Mutating a nanobody against a DUF2283 domain-containing protein

A leucine on a beta strand offers its nonpolar side chain to several loops of the nanobody studied here. It belongs to the target, a DUF2283 domain-containing protein from Alphaproteobacteria, and shares the site with alanines, valines, a tyrosine and a number of charged residues.

The target sequence: MNHPVVKYDAEANAAYIRFSSARVEASQEVSPGVVLDYDAEGHIVGMGVLDARAHLPADVLTKAA

The starting nanobody: QVQLQESGGGLVQAGGSLRLSCAASGSISSSYQLGWYRQAPGKEREFVAAISWTGSAAYRDSVKGRFTISRDNAKNTVYLQMNSLKPEDTAVYYCAAISFSGGGIDAYWGQGTQVTVSS

Modelled complex:
Amino acid sequence: MNHPVVKYDAEANAAYIRFSSARVEASQEVSPGVVLDYDAEGHIVGMGVLDARAHLPADVLTKAA
Amino acid sequence: QVQLQESGGGLVQAGGSLRLSCAASGSISSSYQLGWYRQAPGKEREFVAAISWTGSAAYRDSVKGRFTISRDNAKNTVYLQMNSLKPEDTAVYYCAAISFSGGGIDAYWGQGTQVTVSS
């Protein structure tokens, strides 16, 4: 699987950037509306973003398909 | 699986207040973000407010200072206190639960509650 992969849910205005196919073992909100996902070794494997259009550039969101 | 039920909508005069509630049931984890979205006739659904399980809140700019989101984790309930209501706040308000812990976007929606603000 090629990474990073961006997913965008336009109705929820939420995005997810997946850096690795490793299993998510923990999640932590690191600032309002930004959540990091970690594997069992503590490596960051993904990032969830609420209010995506306010926090991510449009060219990132248009690459999500 | 998560089920969400909104309540508290109604008709109110401009300048008035309403408090919305959303009860979450089912297997909701502490990692879910709870929030409110709204949709007016002929418009796309738009974000209003969200609150994390730790209490961190985010708001749409047009409602900052007028709306306050809160949650009661013991009751799995999220609230939206809406003050200084304007006719442009008229919409169906939807409760949502969003999780990223599955390595993607898992979103669950309520049925909606109508808020109508008359001039």

All structures and effects on binding described here are computed rather than measured. Residues are numbered sequentially along each chain, not by an antibody scheme, and belong to the nanobody unless marked as the target's. Each variant is built on and compared with the best design so far, called the reference.

We begin with S52N+G102P. In the binding loop CDR2, S52 hydrogen bonds to target E29, while G102 in CDR3 grazes target R18. Here the pair lowers predicted binding. The variant cannot be placed reliably on the target, so its contacts are unknown. Asparagine may misalign the hydrogen bond, or proline may restrict the loop, but the two effects cannot be separated.

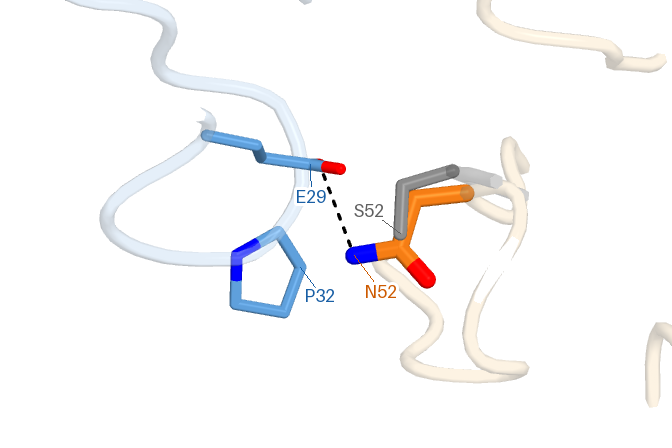
S52N beside target E29 and P32, with the old side chain in gray, the new one in orange and target residues in blue. In every panel, a dashed line is a polar contact in that particular model; only those that persist from model to model count as bonds in the text.

S52H+S101W replaces the same partner of target E29, along with a CDR3 serine that lightly touches target V24, S27 and D37. Predicted binding by this variant trails that of the reference. H52 rests against target E29 without the hydrogen bond, and W101 finds no lasting partner. S56 now bonds to target E29 and A58 meets target P32, but apparently this does not make up for exchanging small serines for bulky rings.

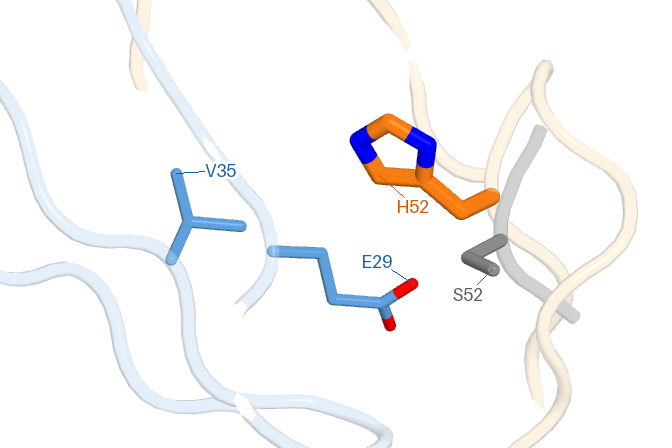
S52H with target E29 and V35.

G104H adds a side chain to a CDR3 glycine that only brushes target Y16. The modelled interaction with the target suffers. Histidine just reaches target K7, and A58 gains contact with target P32. These contacts do not explain the loss, though a polar ring may cost the loop some freedom while offering little in return.

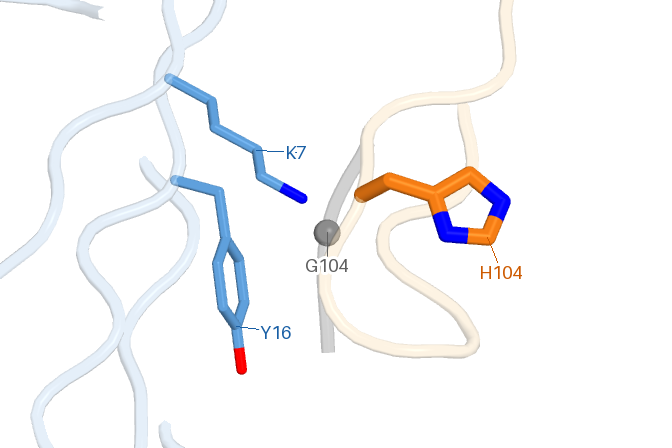
G104H with target K7 and Y16.

S56W+F100Y alters both CDR2 and CDR3. S56 lies against target P32, and F100 covers a largely nonpolar patch formed by target A14, Y16, V35, G48, V49 and L50. The mutations compromise predicted affinity, and no dependable model of the complex emerges. Burying a tyrosine hydroxyl without a partner is costly, and tryptophan needs far more room than serine, so either could be responsible.

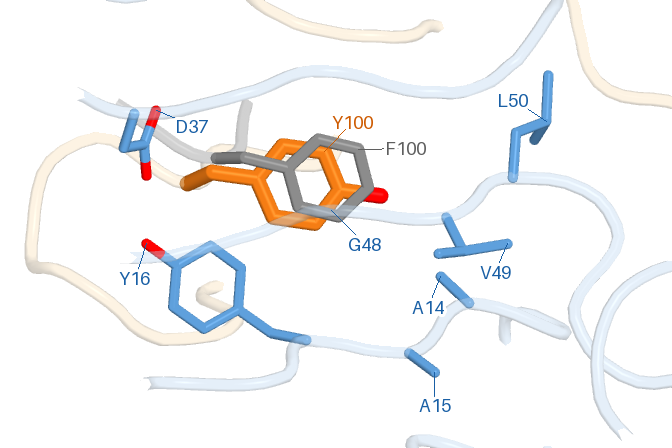
F100Y with target residues including Y16, D37 and L50.

In I98A+A107R, both mutations fall in CDR3, where I98 leans on target L50 and A107 skims target D9. Under this pair, computed affinity moves sharply downward. The binding geometry is left uncertain. Alanine probably falls short of the leucine, and arginine, although opposite in charge to the aspartate, may be too large for its position.

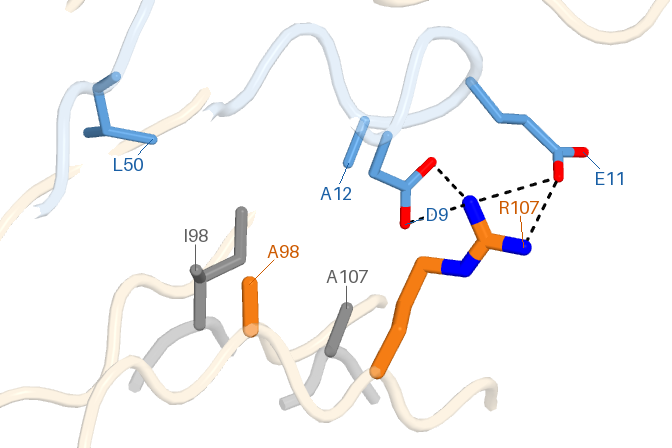
I98A+A107R with target D9, E11, A12 and L50.

S56N changes only the CDR2 serine that rests on target P32. According to the prediction, this variant binds worse than the reference. N56 lies against target E29 and hydrogen bonds to it, but leaves the proline. A new hydrogen bond need not be a net gain, since both partners must give up bonds to water, and this one may not repay the lost packing.

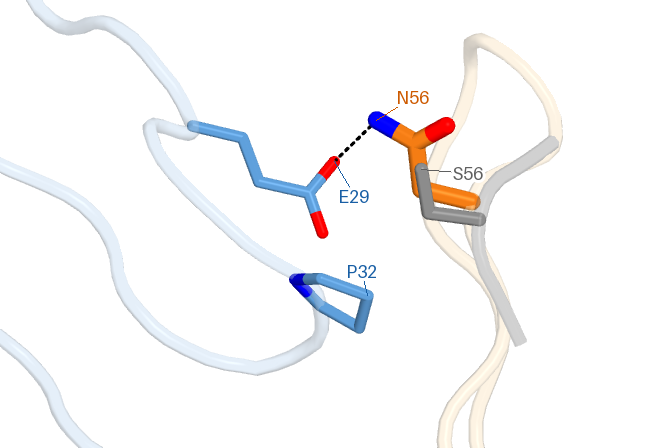
S56N with target E29 and P32.

G102P+G104S replaces CDR3 glycines in faint contact with target R18 and Y16, respectively. Here the mutations lower expected binding. P102 settles against target V24, while S104 only grazes target K7 and Y16. Glycine permits backbone angles that other residues disfavor, so strain in the loop may outweigh the added contact.

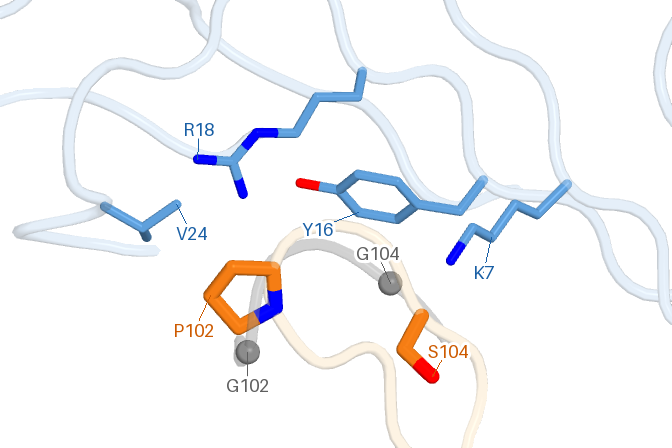
G102P+G104S with target K7, Y16, R18 and V24.

F100L puts a smaller nonpolar side chain in place of the ring that stretches from target A14 and Y16 across to target L50. Modelled binding by the variant falls short of the reference. L100 keeps target V35, G48, V49 and L50 but loses A14 and Y16. The backbones of G102 and G103 gain hydrogen bonds to target D37 and Y16, and I98 shifts from target L50 to A12. In this setting, the lost packing seems to matter more than the new bonds.

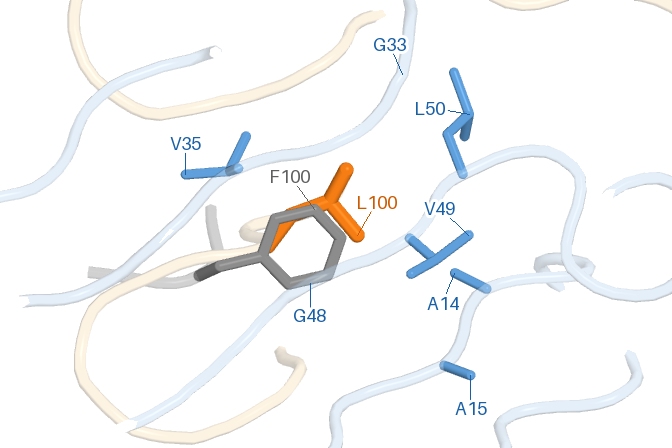
F100L with target residues including A14, V35, G48 and L50.

A107V enlarges the alanine near the end of CDR3 that scarcely reaches target D9. The predicted interaction benefits, and this variant becomes the reference. V107 sits against target A12, a loop residue that framework Y37 and W109 already contact in the starting design, and W53 gains contact with target E29. Valine's extra methyl groups probably complete a small nonpolar enclosure around the target's alanine.

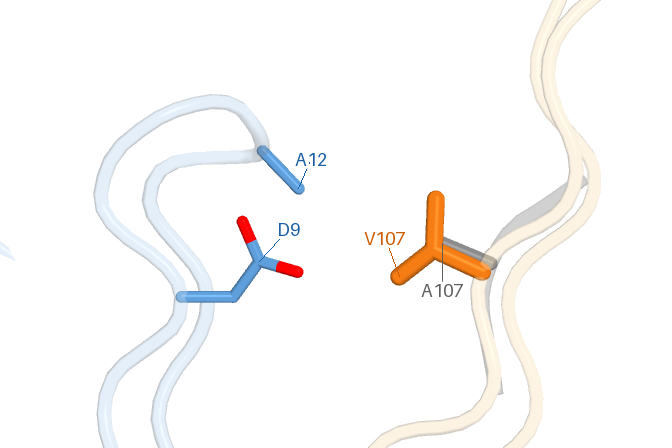
A107V with target D9 and A12.

With V107 carried forward, I105K changes a CDR3 isoleucine that lies across target K7, Y8, D9, A14, A15 and Y16. The mutation severely compromises predicted affinity. No trustworthy arrangement of the complex is found. Lysine might seem a match for target D9, but it would also put a positive charge near target K7 and over the alanines, where shedding water is likely to be expensive.

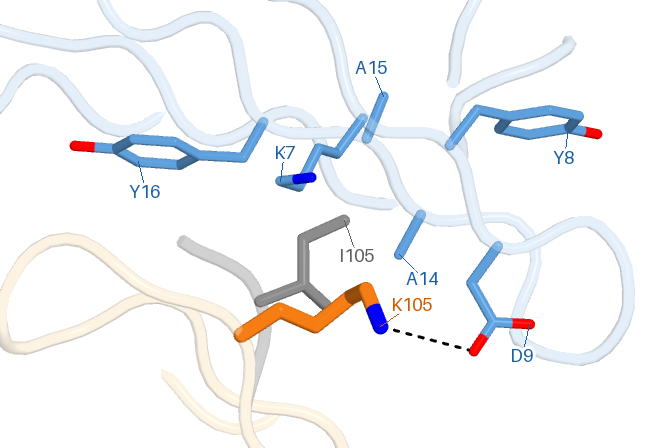
I105K with target K7, Y8, D9, A14, A15 and Y16.

I98N+G102N introduces asparagines where I98 meets target L50 and G102 brushes target R18. Under these mutations, modelled affinity drops steeply, and the nanobody's placement becomes unclear. Both variants that take the large nonpolar side chain from position 98 fare very poorly. That suggests the isoleucine matters, although each carries a second mutation.

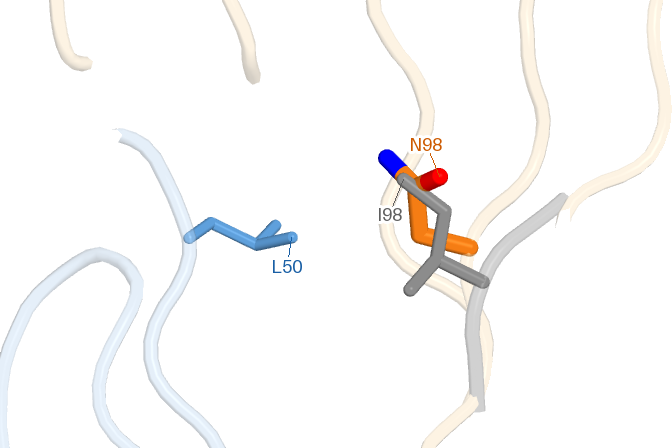
I98N with target L50.

S52W+V107N replaces the serine bonded to target E29 and the valine resting on target A12. According to the prediction, the variant binds far worse than the reference. There is no reliable structure to inspect. Tryptophan is unlikely to reproduce serine's hydrogen bond in the same space, and asparagine, though close to valine in size, would present a polar amide to a methyl group.

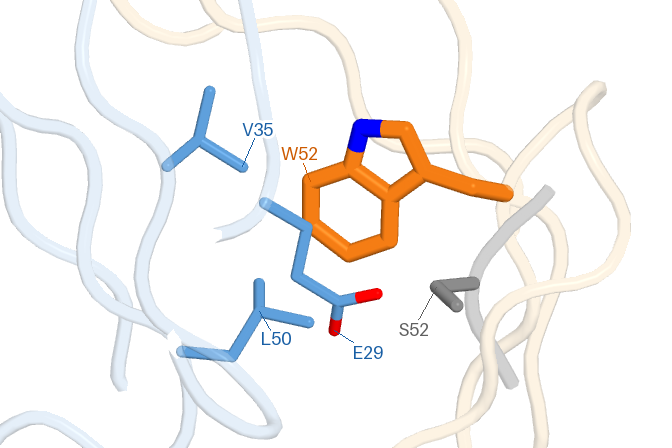
S52W with target E29, V35 and L50.

S56N+F100M returns to the serine on target P32 and the phenylalanine on the patch around target G48. Here the combination lowers computed binding. N56 again bonds to target E29, while M100 retains only target G48, V49 and L50. The backbones of G102 and G103 bond to target D37, but G103 releases target R18, and W53 and T54 both lose target E29. S56N was unfavorable alone, so methionine's share of the loss is uncertain.

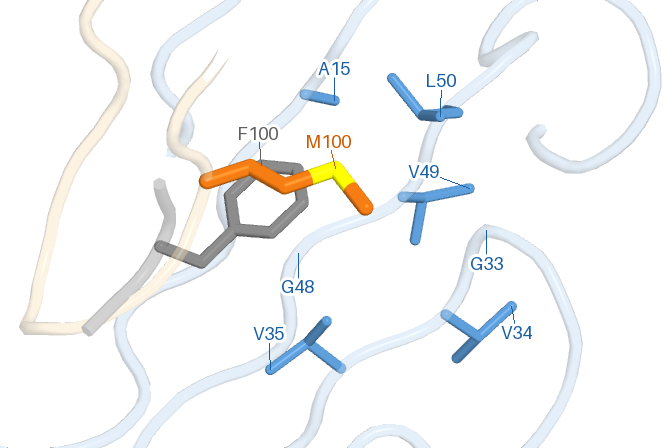
F100M with target residues including V35, G48, V49 and L50.

Q33F+W53Y changes a CDR1 glutamine that touches target L50 and a CDR2 tryptophan lying on target E29 and V35. Predicted binding by this variant surpasses that of the reference, and both mutations are kept. F33 spreads over target E29, G33, V35 and L50, whereas Y53 has no persistent contact. S56 takes over from T54 in bonding to target E29, A58 meets target P32, and G103 loses its bond to target R18. The phenylalanine plausibly suits this surface better than glutamine and uses room the tryptophan vacates, but neither mutation is tested alone.

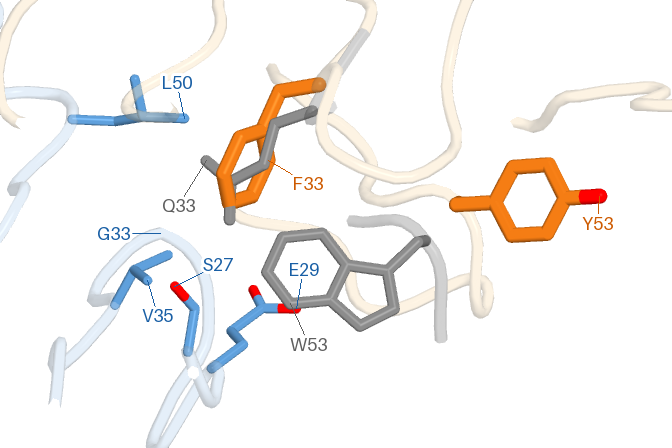
Q33F+W53Y with target S27, E29, G33, V35 and L50.

S56N is now applied to this new reference, in which S56 hydrogen bonds to target E29. The modelled interaction is essentially unaffected, and serine stays. N56 preserves the bond and adds packing against the glutamate. The same mutation was harmful earlier, perhaps because position 56 then covered target P32, a job that A58 now does. A mutation's effect can change when its neighbors do.

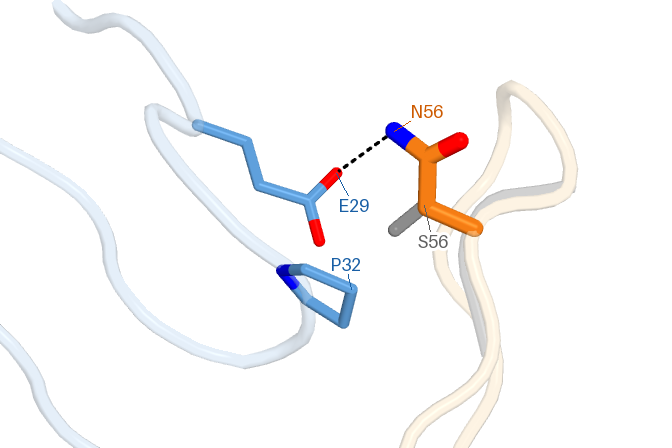
S56N in the updated reference, with target E29 and P32.

Y59R+G104V involves marginal contacts: Y59 in CDR2 grazes target D51, and G104 skims target K7 and Y16. The pair leaves predicted affinity about where it was and is not adopted. R59 finds no stable partner, despite the nearby aspartate. V104 just touches target K7, to which the G103 backbone now hydrogen bonds. Position 104 therefore seems not to require glycine strictly, at least in this combination.

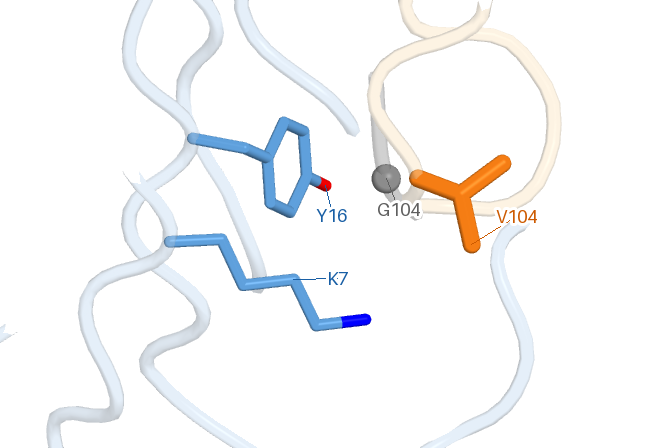
G104V with target K7 and Y16.

S56Y+F100W enlarges both the serine bonded to target E29 and the phenylalanine on the nonpolar patch. Under this pair, expected affinity moves far downward. Y56 lies on target E29 and P32 without the hydrogen bond, and A58 loses its hold on that proline. W100 keeps target Y16, V35 and G48 but gives up A14, V49 and L50. The larger rings appear to crowd out existing contacts, though the blame cannot be divided.

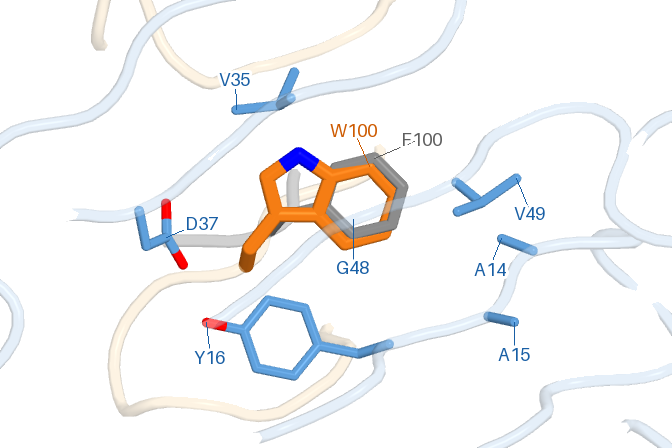
F100W with target residues including Y16, V35, D37 and G48.

I105P puts proline in place of the isoleucine spanning target K7 to D9 and A14 to Y16. According to the prediction, the variant binds much as the reference does, so isoleucine is retained. P105 holds target K7, D9, A14 and A15 but not Y8 or Y16, and F100 slips off target V35. Set beside the lysine result, this suggests that nonpolar character matters more here than exact shape.

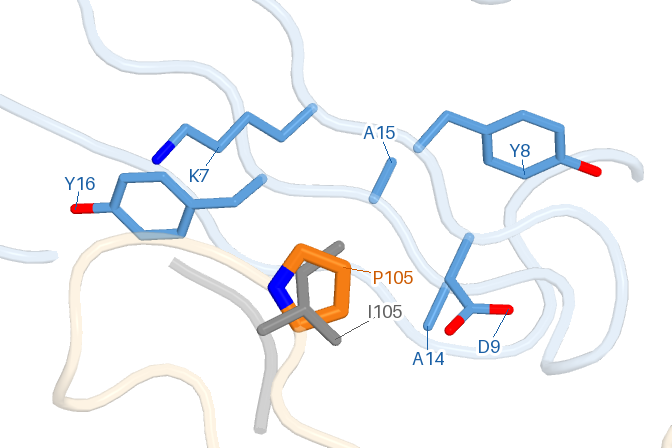
I105P with target K7, Y8, D9, A14, A15 and Y16.

A58L+F100V enlarges the CDR2 alanine on target P32 and shrinks the residue covering target A14, Y16, V35, G48, V49 and L50. Here the mutations raise predicted binding, and the variant becomes the reference. L58 reaches target L50 as well as P32. V100 touches only target V35, G48 and L50, but the G102 backbone now bonds to target D37, and that of G103 to target Y16 and D37. A smaller residue may let the loop lie closer to the strands. Yet similar bonds appeared in the unfavorable leucine and methionine variants, so the gain may depend on L58, on F33 or on valine's particular shape.

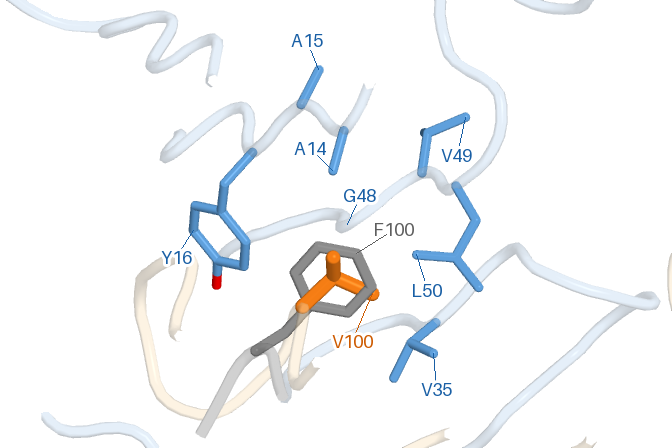
F100V with target residues including Y16, V35, G48 and L50.

The best design overall is Q33F+W53Y+A58L+F100V+A107V. It is predicted to bind far better than the starting nanobody, and its interface is modelled with confidence.

Its sequence: QVQLQESGGGLVQAGGSLRLSCAASGSISSSYFLGWYRQAPGKEREFVAAISYTGSALYRDSVKGRFTISRDNAKNTVYLQMNSLKPEDTAVYYCAAISVSGGGIDVYWGQGTQVTVSS

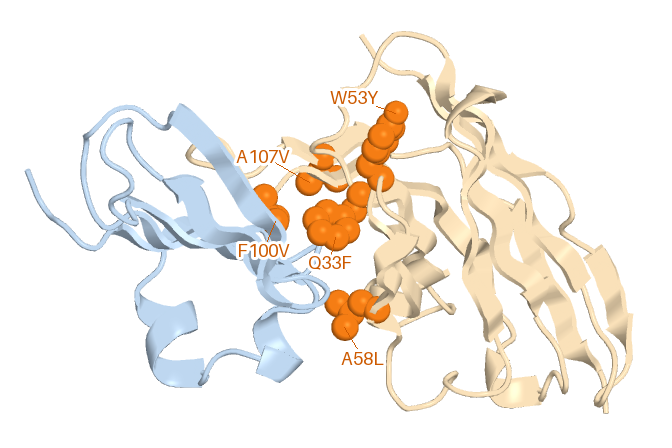
The final complex, with the target in pale blue, the nanobody in pale orange and side chains that differ from the start as orange spheres.

Against this target, the predictions favor nonpolar cover around target L50 and V35, shared among all three loops: phenylalanine at 33, leucine at 58, isoleucine at 98 and valine at 100. F33 is supported only together with Y53, and V100 only together with L58, so these are best carried as pairs. Position 105 favors a nonpolar residue over target A14 and A15, with isoleucine and proline both serving. Valine at 107, against target A12, is the one gain traced to a single mutation.

Around this core, the favored design keeps small serines at 52 and 56 to bond with target E29, and glycines at 102 and 103 whose backbones reach target D37 and Y16. The framework contributes too, with Y37 and W109 on target A12, F47 on target D51, and R45 in a salt bridge with target E11. The predictions argue against lysine at 105 and histidine at 104. With less certainty, because the mutations came in pairs, they also disfavor small or polar residues at 98, polar or charged ones at 107, proline at 102, bulky rings at 52 and 56, and anything larger than phenylalanine at 100.